# Side-chain swaps in a nanobody against antitoxin HigA-2

The target, bacterial antitoxin HigA-2: MDNTLFDDLVSSIKEAGAIKRKEIQASHVTEMVLPNIKEVREKTGLSQNEFAARLHISPRTLQNWEQGRRYPTGPAATLIRILDAHPTLI

The starting nanobody: QVQLQESGGGLVQAGGSLRLSCTTSGRIPSNFLVSWFRQAPGEEREFVGAINLADGTTYYADSVKGRFTISRDNAKNTFYLQMNSLKTEDTAVYYCAAVRTKGGEVDFDEVDYWGQGTQVTVSS

Here is the predicted structure of the unmutated complex.
Amino acid sequence: MDNTLFDDLVSSIKEAGAIKRKEIQASHVTEMVLPNIKEVREKTGLSQNEFAARLHISPRTLQNWEQGRRYPTGPAATLIRILDAHPTLI
Amino acid sequence: QVQLQESGGGLVQAGGSLRLSCTTSGRIPSNFLVSWFRQAPGEEREFVGAINLADGTTYYADSVKGRFTISRDNAKNTFYLQMNSLKTEDTAVYYCAAVRTKGGEVDFDEVDYWGQGTQVTVSS
């Protein structure tokens, strides 16, 4: 049951570092919804402190994300999407 | 200097749909998000959703998730908020905004540019 994990990881890697792999058409960026971060964390079974530690962010940063005061962008947003699909990776 | 102009507001019945547009005066740099906010009378302005211009990631407040969709048309420097299954509590002035990212985050309390607003009224 890990095909989704592998496919998601491959897709993310291809998009993140893709240009030098060439045959990537500059296809329009597909709109990707950032999942609810609290729900993602709850799927992992981790507390805010544990989840933040595993992600190498402060608990305050995670609290701000879960409360909607701030939102992750770039690689952090990608990691959240990966964990949403594959919560056992953490 | 970036100028933002909303349009498409109006009166709509509950359960209906409406699409708002935000046209910008020029191309917004990719280190920004374009976001939508709303403010009902007597309430504080509230975040609705956003799109990251660098990678297309979208963000939604829980109150609109599944009902509202943000998209863009790069050829027209225009961003859209598609609002479906509207409820009377969606009645508000809707604002388009541009917000700069910093340090791998975006802070929607620190908006760089605001639009003028467009009224949306949802009747029962």

The site has two main parts. The nanobody's CDR2 loop lies along target Met32, Val33 and Leu34, while its CDR3 loop meets target Trp65, Arg70, Tyr71 and Thr73. Both chains are numbered sequentially, without an antibody numbering scheme, and every swap is in the nanobody. All structures and binding effects here are computed, not measured.

## Glu105Asp

Glu105 in CDR3 forms a salt bridge with target Arg70 and hydrogen bonds to target Trp65 and, through its backbone, Thr73. How does a shorter acid fare?

Result: The predicted effect is negative. The nanobody cannot be placed reliably on the target, so it is only a guess that aspartate falls short of those partners.

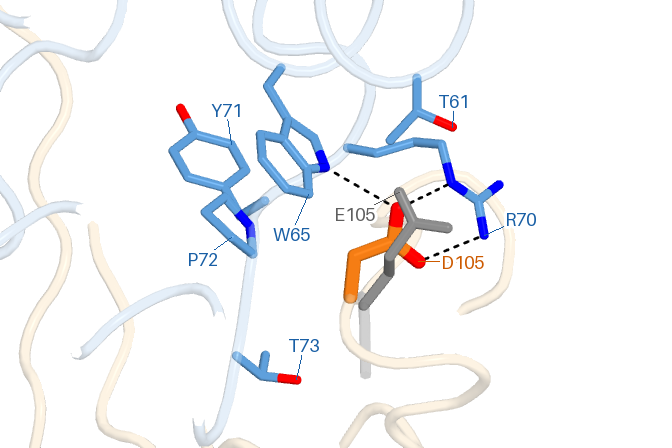
Glu105Asp near target Trp65, Arg70 and Thr73, with the old side chain gray, the new one orange and target residues blue. Dashes in these pictures mark polar contacts in a single prediction; a bond that most other predictions lack is treated as absent in the text.

## Thr58Leu

Thr58 in CDR2 makes backbone-to-backbone hydrogen bonds with target Met32 and Leu34. What does leucine do here?

Result: The modelled interaction gets stronger, and the swap is kept. The backbone bonds remain, and leucine also rests against target Val33, probably burying more nonpolar surface.

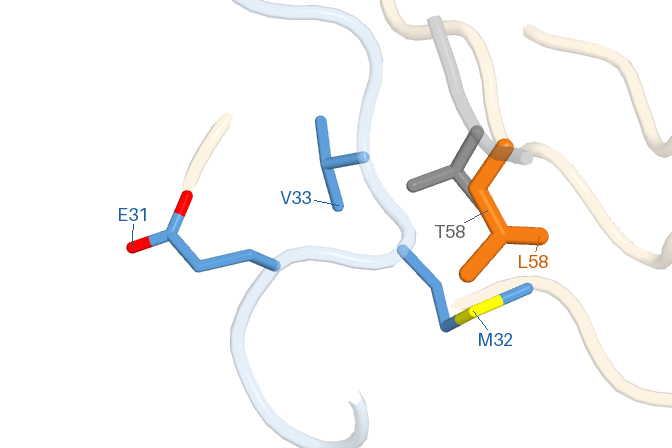
Thr58Leu beside target Glu31, Met32 and Val33.

## Tyr59Val

Tyr59 in CDR2 lies against target Leu34 and Tyr71 and hydrogen bonds to the backbone of target Pro72. What happens with a small nonpolar side chain?

Result: This design is predicted to bind far more weakly. Valine still touches both side chains, but the bond to target Pro72 goes, and nanobody Val106 loses its packing against target Thr73. New contacts by nanobody Phe47 and Phe108 apparently cannot compensate.

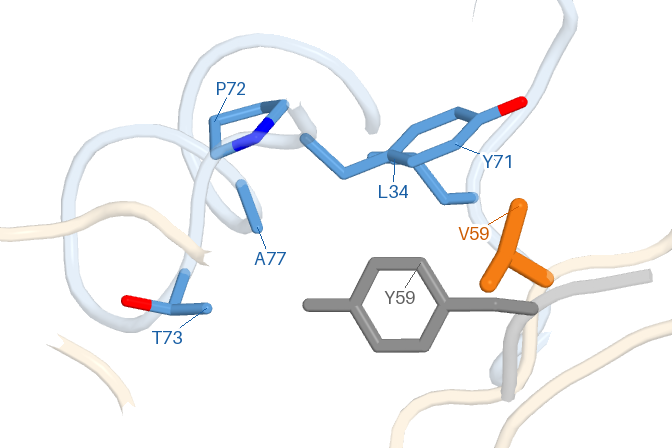
Tyr59Val among target Leu34, Tyr71 and Pro72.

## Glu105Ile

Glu105 bonds with target Trp65 and Thr73, and both leans on and pairs with target Arg70. What if it becomes branched, uncharged isoleucine?

Result: The design underperforms by a wide margin in silico. No dependable binding arrangement emerges, though losing the carboxylate is a plausible cause.

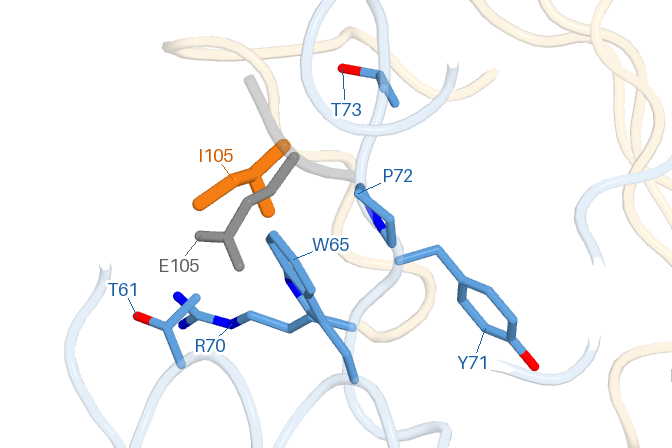
Glu105Ile, laid onto the earlier design's pose, near target Trp65, Arg70 and Thr73.

## Val34Ile and Thr57Leu

Nanobody Val34 in CDR1 has no consistent target contact, while Thr57 in CDR2 hydrogen bonds to target Arg81. How do isoleucine and leucine compare?

Result: The pair outperforms the best design so far in silico, and both swaps carry forward. Ile34 makes no consistent contact either. Leu57 trades the hydrogen bond for packing against target Met32, Val33 and Leu34, while nanobody Thr101 leaves target Thr73. The nonpolar packing may explain the gain, but neither swap is tested alone.

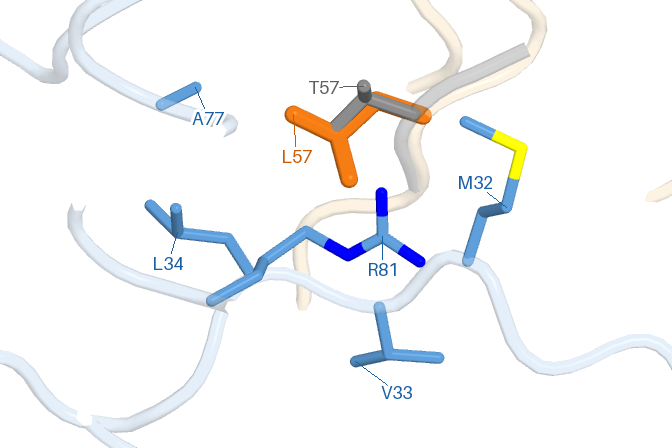
Thr57Leu with target Met32, Val33, Leu34 and Arg81.

## Asn52His and Val106Tyr

Asn52 in CDR2 grazes target Thr73. Val106 in CDR3 nestles against target Tyr71 and Thr73, sharing a backbone hydrogen bond with the former. What do rings at both positions bring?

Result: The predicted effect is strongly negative. His52 finds no lasting contact. Tyr106 keeps target Tyr71 but loses target Thr73, which nanobody Thr101 touches again. Tyrosine may be too bulky, although either swap could be responsible.

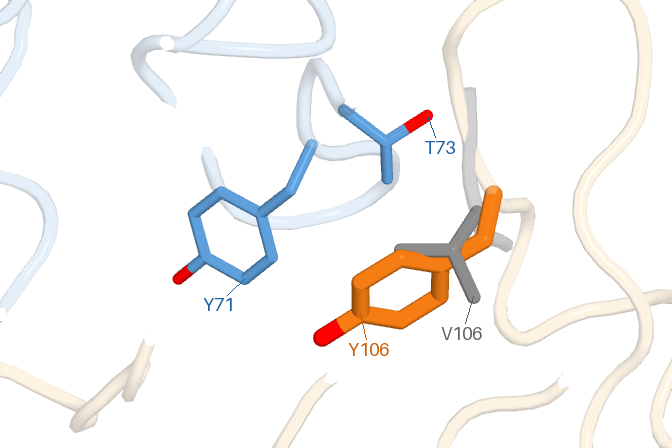
Val106Tyr beside target Tyr71 and Thr73.

## Asp55Arg

Asp55 in CDR2 only brushes target Met32 and Gly74. What follows from reversing its charge with arginine?

Result: This is a poorer predicted binder. Arginine skims the same residues plus target Thr78, and nanobody Thr101 regains target Thr73. These contacts do not explain the decline.

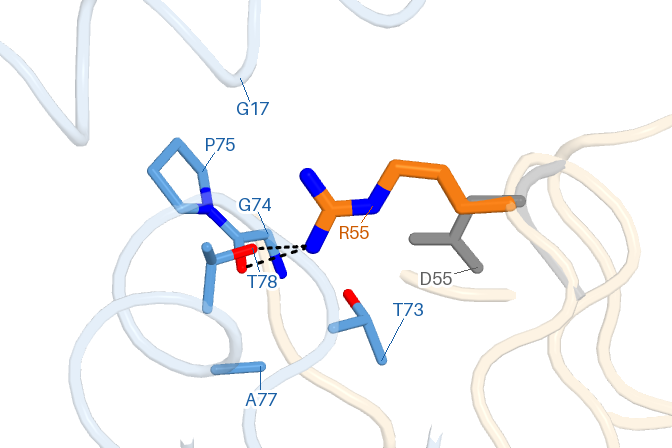
Asp55Arg near target Gly74 and Thr78, with the old binder laid onto the new pose.

## Tyr59Thr

Tyr59 touches target Leu34 and Tyr71 and bonds to the target backbone at Pro72. How does threonine, with its hydroxyl on a shorter side chain, perform?

Result: The modelled interaction gets weaker. As with valine, the side chain keeps its packing but loses the bond, suggesting that reach matters. Nanobody Val106 again slips off target Thr73. Nanobody Glu105 gains packing against target Arg70, while nanobody Asp62 nears the like-charged target Glu39.

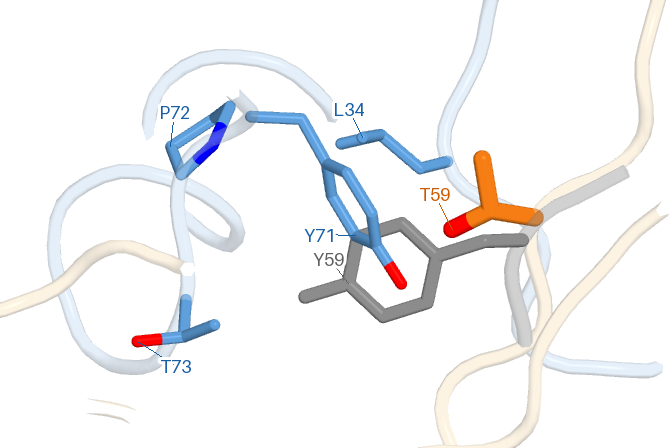
Tyr59Thr among target Leu34, Tyr71 and Pro72.

## Val106Gln

Val106 fits against target Tyr71 and Thr73. What does longer, polar glutamine change?

Result: Predicted binding is much weaker. The backbone bond to target Tyr71 survives, but packing with both target residues disappears. That loss probably outweighs the added packing of nanobody Glu105 against target Arg70.

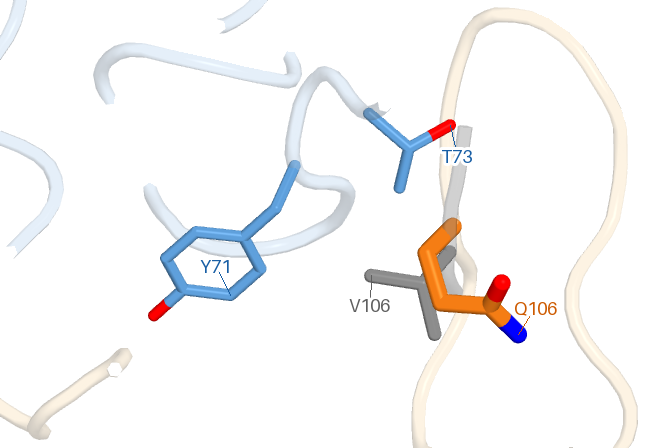
Val106Gln beside target Tyr71 and Thr73.

## Asp55Gln and Gly104Ser

Asp55 lightly contacts target Met32 and Gly74, and the backbone of Gly104 in CDR3 hydrogen bonds to target Thr73. What comes of glutamine and serine together?

Result: The design is a far poorer predicted binder. Yet Gln55 rests on target Gly74 and bonds to its backbone and to target Thr78, while Ser104 keeps glycine's bonds. The contacts leave the loss unexplained, and the two swaps cannot be separated.

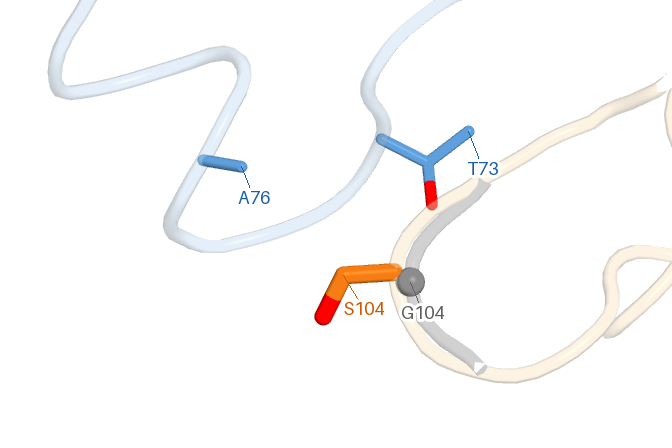
Gly104Ser near target Thr73 and Ala76.

## Phe108Leu

Phe108 in CDR3 sits against target Tyr71. What happens when leucine replaces the aromatic ring?

Result: The nanobody is predicted to bind more tightly, and Leu108 joins the best design so far. It retains target Tyr71 and adds packing and a backbone-to-backbone hydrogen bond with target Arg69. The smaller side chain may let the loop settle closer.

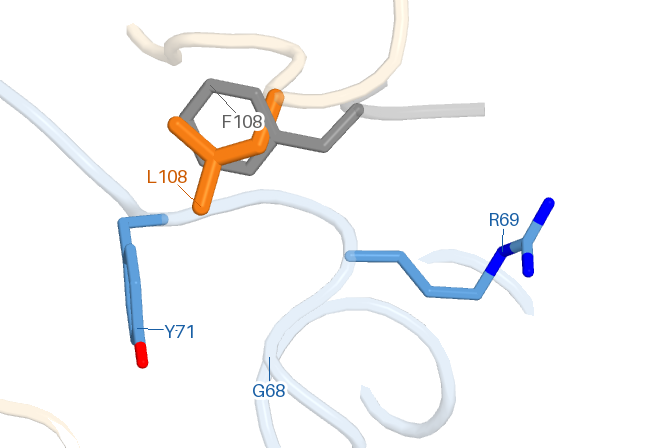
Phe108Leu with target Gly68, Arg69 and Tyr71.

## Val106Ile

Val106 spans target Tyr71 and Thr73. What difference does isoleucine's one extra carbon make?

Result: The modelled interaction gets much weaker. Isoleucine keeps the backbone bond and touches target Thr73, but loses the packing against target Tyr71. The fit seems to depend on exact shape as well as nonpolar character.

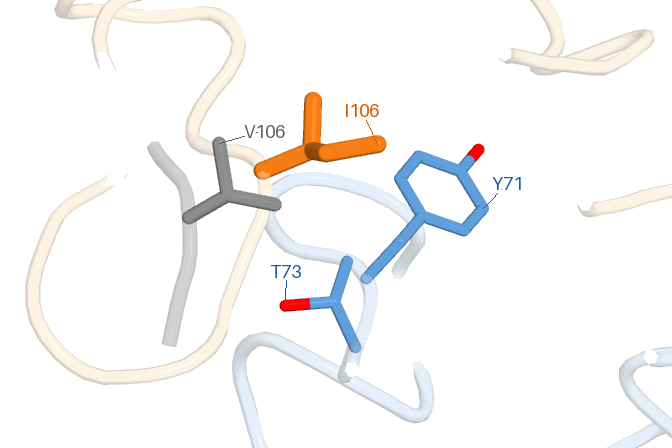
Val106Ile beside target Tyr71 and Thr73.

## Glu105Ile and Val106Leu

Glu105 bonds with target Trp65, Arg70 and Thr73, while Val106 lies against target Tyr71 and Thr73. How does an isoleucine and leucine pair fare?

Result: It underperforms in silico. Both backbone bonds persist and Ile105 leans on target Arg70, but the salt bridge and the bond to target Trp65 are gone. Leu106 touches target Tyr71 alone. Either swap may contribute, and the contacts do not show why the drop is milder than for Glu105Ile in an earlier design.

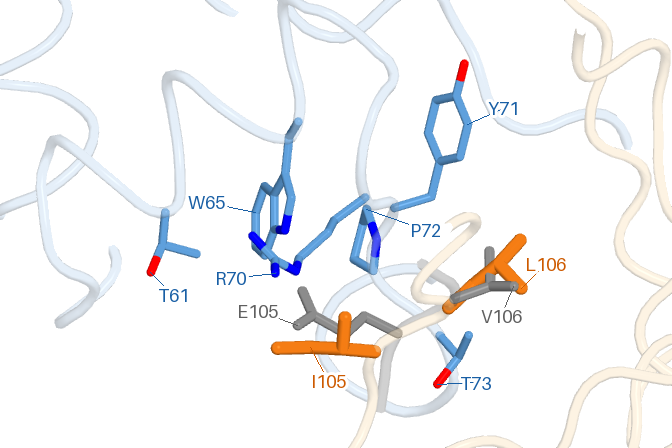
Glu105Ile and Val106Leu with target Trp65, Arg70, Tyr71 and Thr73.

## Asp55Leu

In the best design so far, Asp55 just grazes target Met32. What does nonpolar leucine do at this edge?

Result: The predicted effect is large and negative. Leucine makes only glancing contact with target Met32, Thr73 and Gly74, and nanobody Leu58 picks up target Glu31. Nothing in these contacts accounts for the drop.

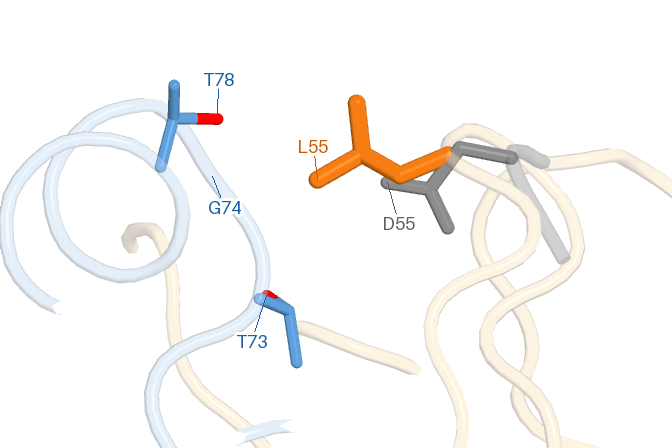
Asp55Leu near target Thr73, Gly74 and Thr78.

## Glu105Tyr

The Glu105 side chain links target Trp65 and Arg70. How does tyrosine, neutral but capable of hydrogen bonding, compare?

Result: The design is predicted to bind more weakly. Tyrosine lies against target Arg70 and keeps the backbone bond to target Thr73. Losing the salt bridge and the bond to target Trp65 is the likely cost.

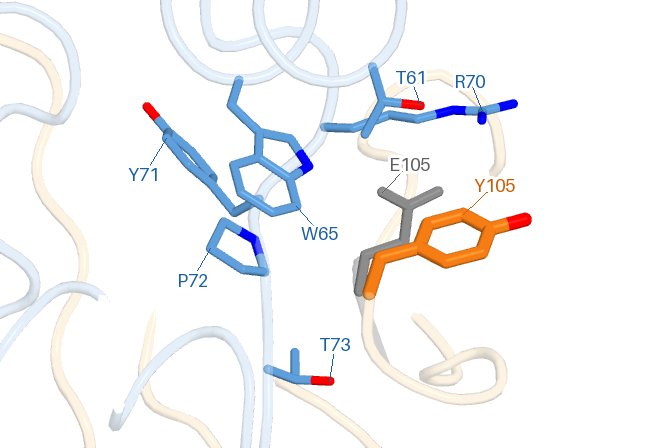
Glu105Tyr near target Trp65, Arg70 and Thr73.

## Asp107Glu

Asp107 in CDR3 presses against target Arg70 and forms a salt bridge with it. What if the same charge sits on a longer side chain?

Result: The design underperforms heavily in silico. Both contacts remain, but the nanobody shifts on the target. Accommodating the extra length may disturb the fit elsewhere.

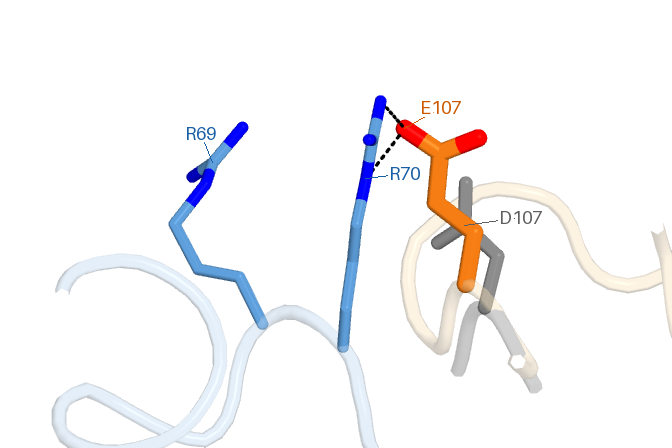
Asp107Glu beside target Arg69 and Arg70.

## Glu105Leu

Glu105 offers its carboxylate to target Trp65 and Arg70. What happens with leucine, similar in size but nonpolar?

Result: This is a much poorer predicted binder. Leucine rests on target Trp65 and keeps the backbone bond to target Thr73, but packing appears to be no substitute for the acid's hydrogen bond and salt bridge.

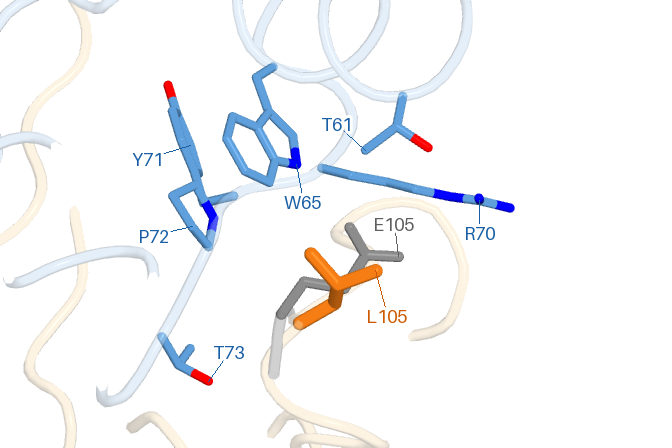
Glu105Leu near target Trp65, Arg70 and Thr73.

## Val34Ile, Thr57Leu, Thr58Leu and Phe108Leu together

The best design overall carries these four swaps. It is a far better predicted binder than the start, and its interface is modelled with confidence.

Its sequence: QVQLQESGGGLVQAGGSLRLSCTTSGRIPSNFLISWFRQAPGEEREFVGAINLADGLLYYADSVKGRFTISRDNAKNTFYLQMNSLKTEDTAVYYCAAVRTKGGEVDLDEVDYWGQGTQVTVSS

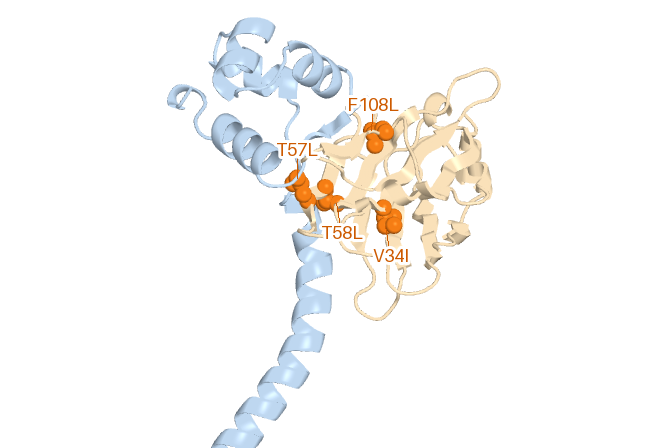
The whole final complex, with the target pale blue, the nanobody pale orange and side chains that differ from the start as orange spheres.

## What this target wants from a binder

The predictions favor backbone pairing with two target stretches, Met32 to Leu34 and Arg69 to Thr73, supported by closely fitted side chains. Along the first, they favor nonpolar packing from nanobody Leu58 and probably Leu57, which is tested only alongside Ile34. Nanobody Tyr59 bridges the stretches, reaching a target backbone group that the shorter replacements miss.

Along the second, they favor nanobody Glu105 and Asp107, two acids of particular lengths around target Arg70. Val106 is the only residue tried at its position that packs against both target Tyr71 and Thr73, and Leu108 extends the pairing to target Arg69. Nanobody Gly104 contributes through its backbone.

The predictions argue against shortening position 59, removing the charge at 105, resizing either of those acids or enlarging position 106. They also favor leaving nanobody Asp55 alone, although its faint contacts do not reveal why.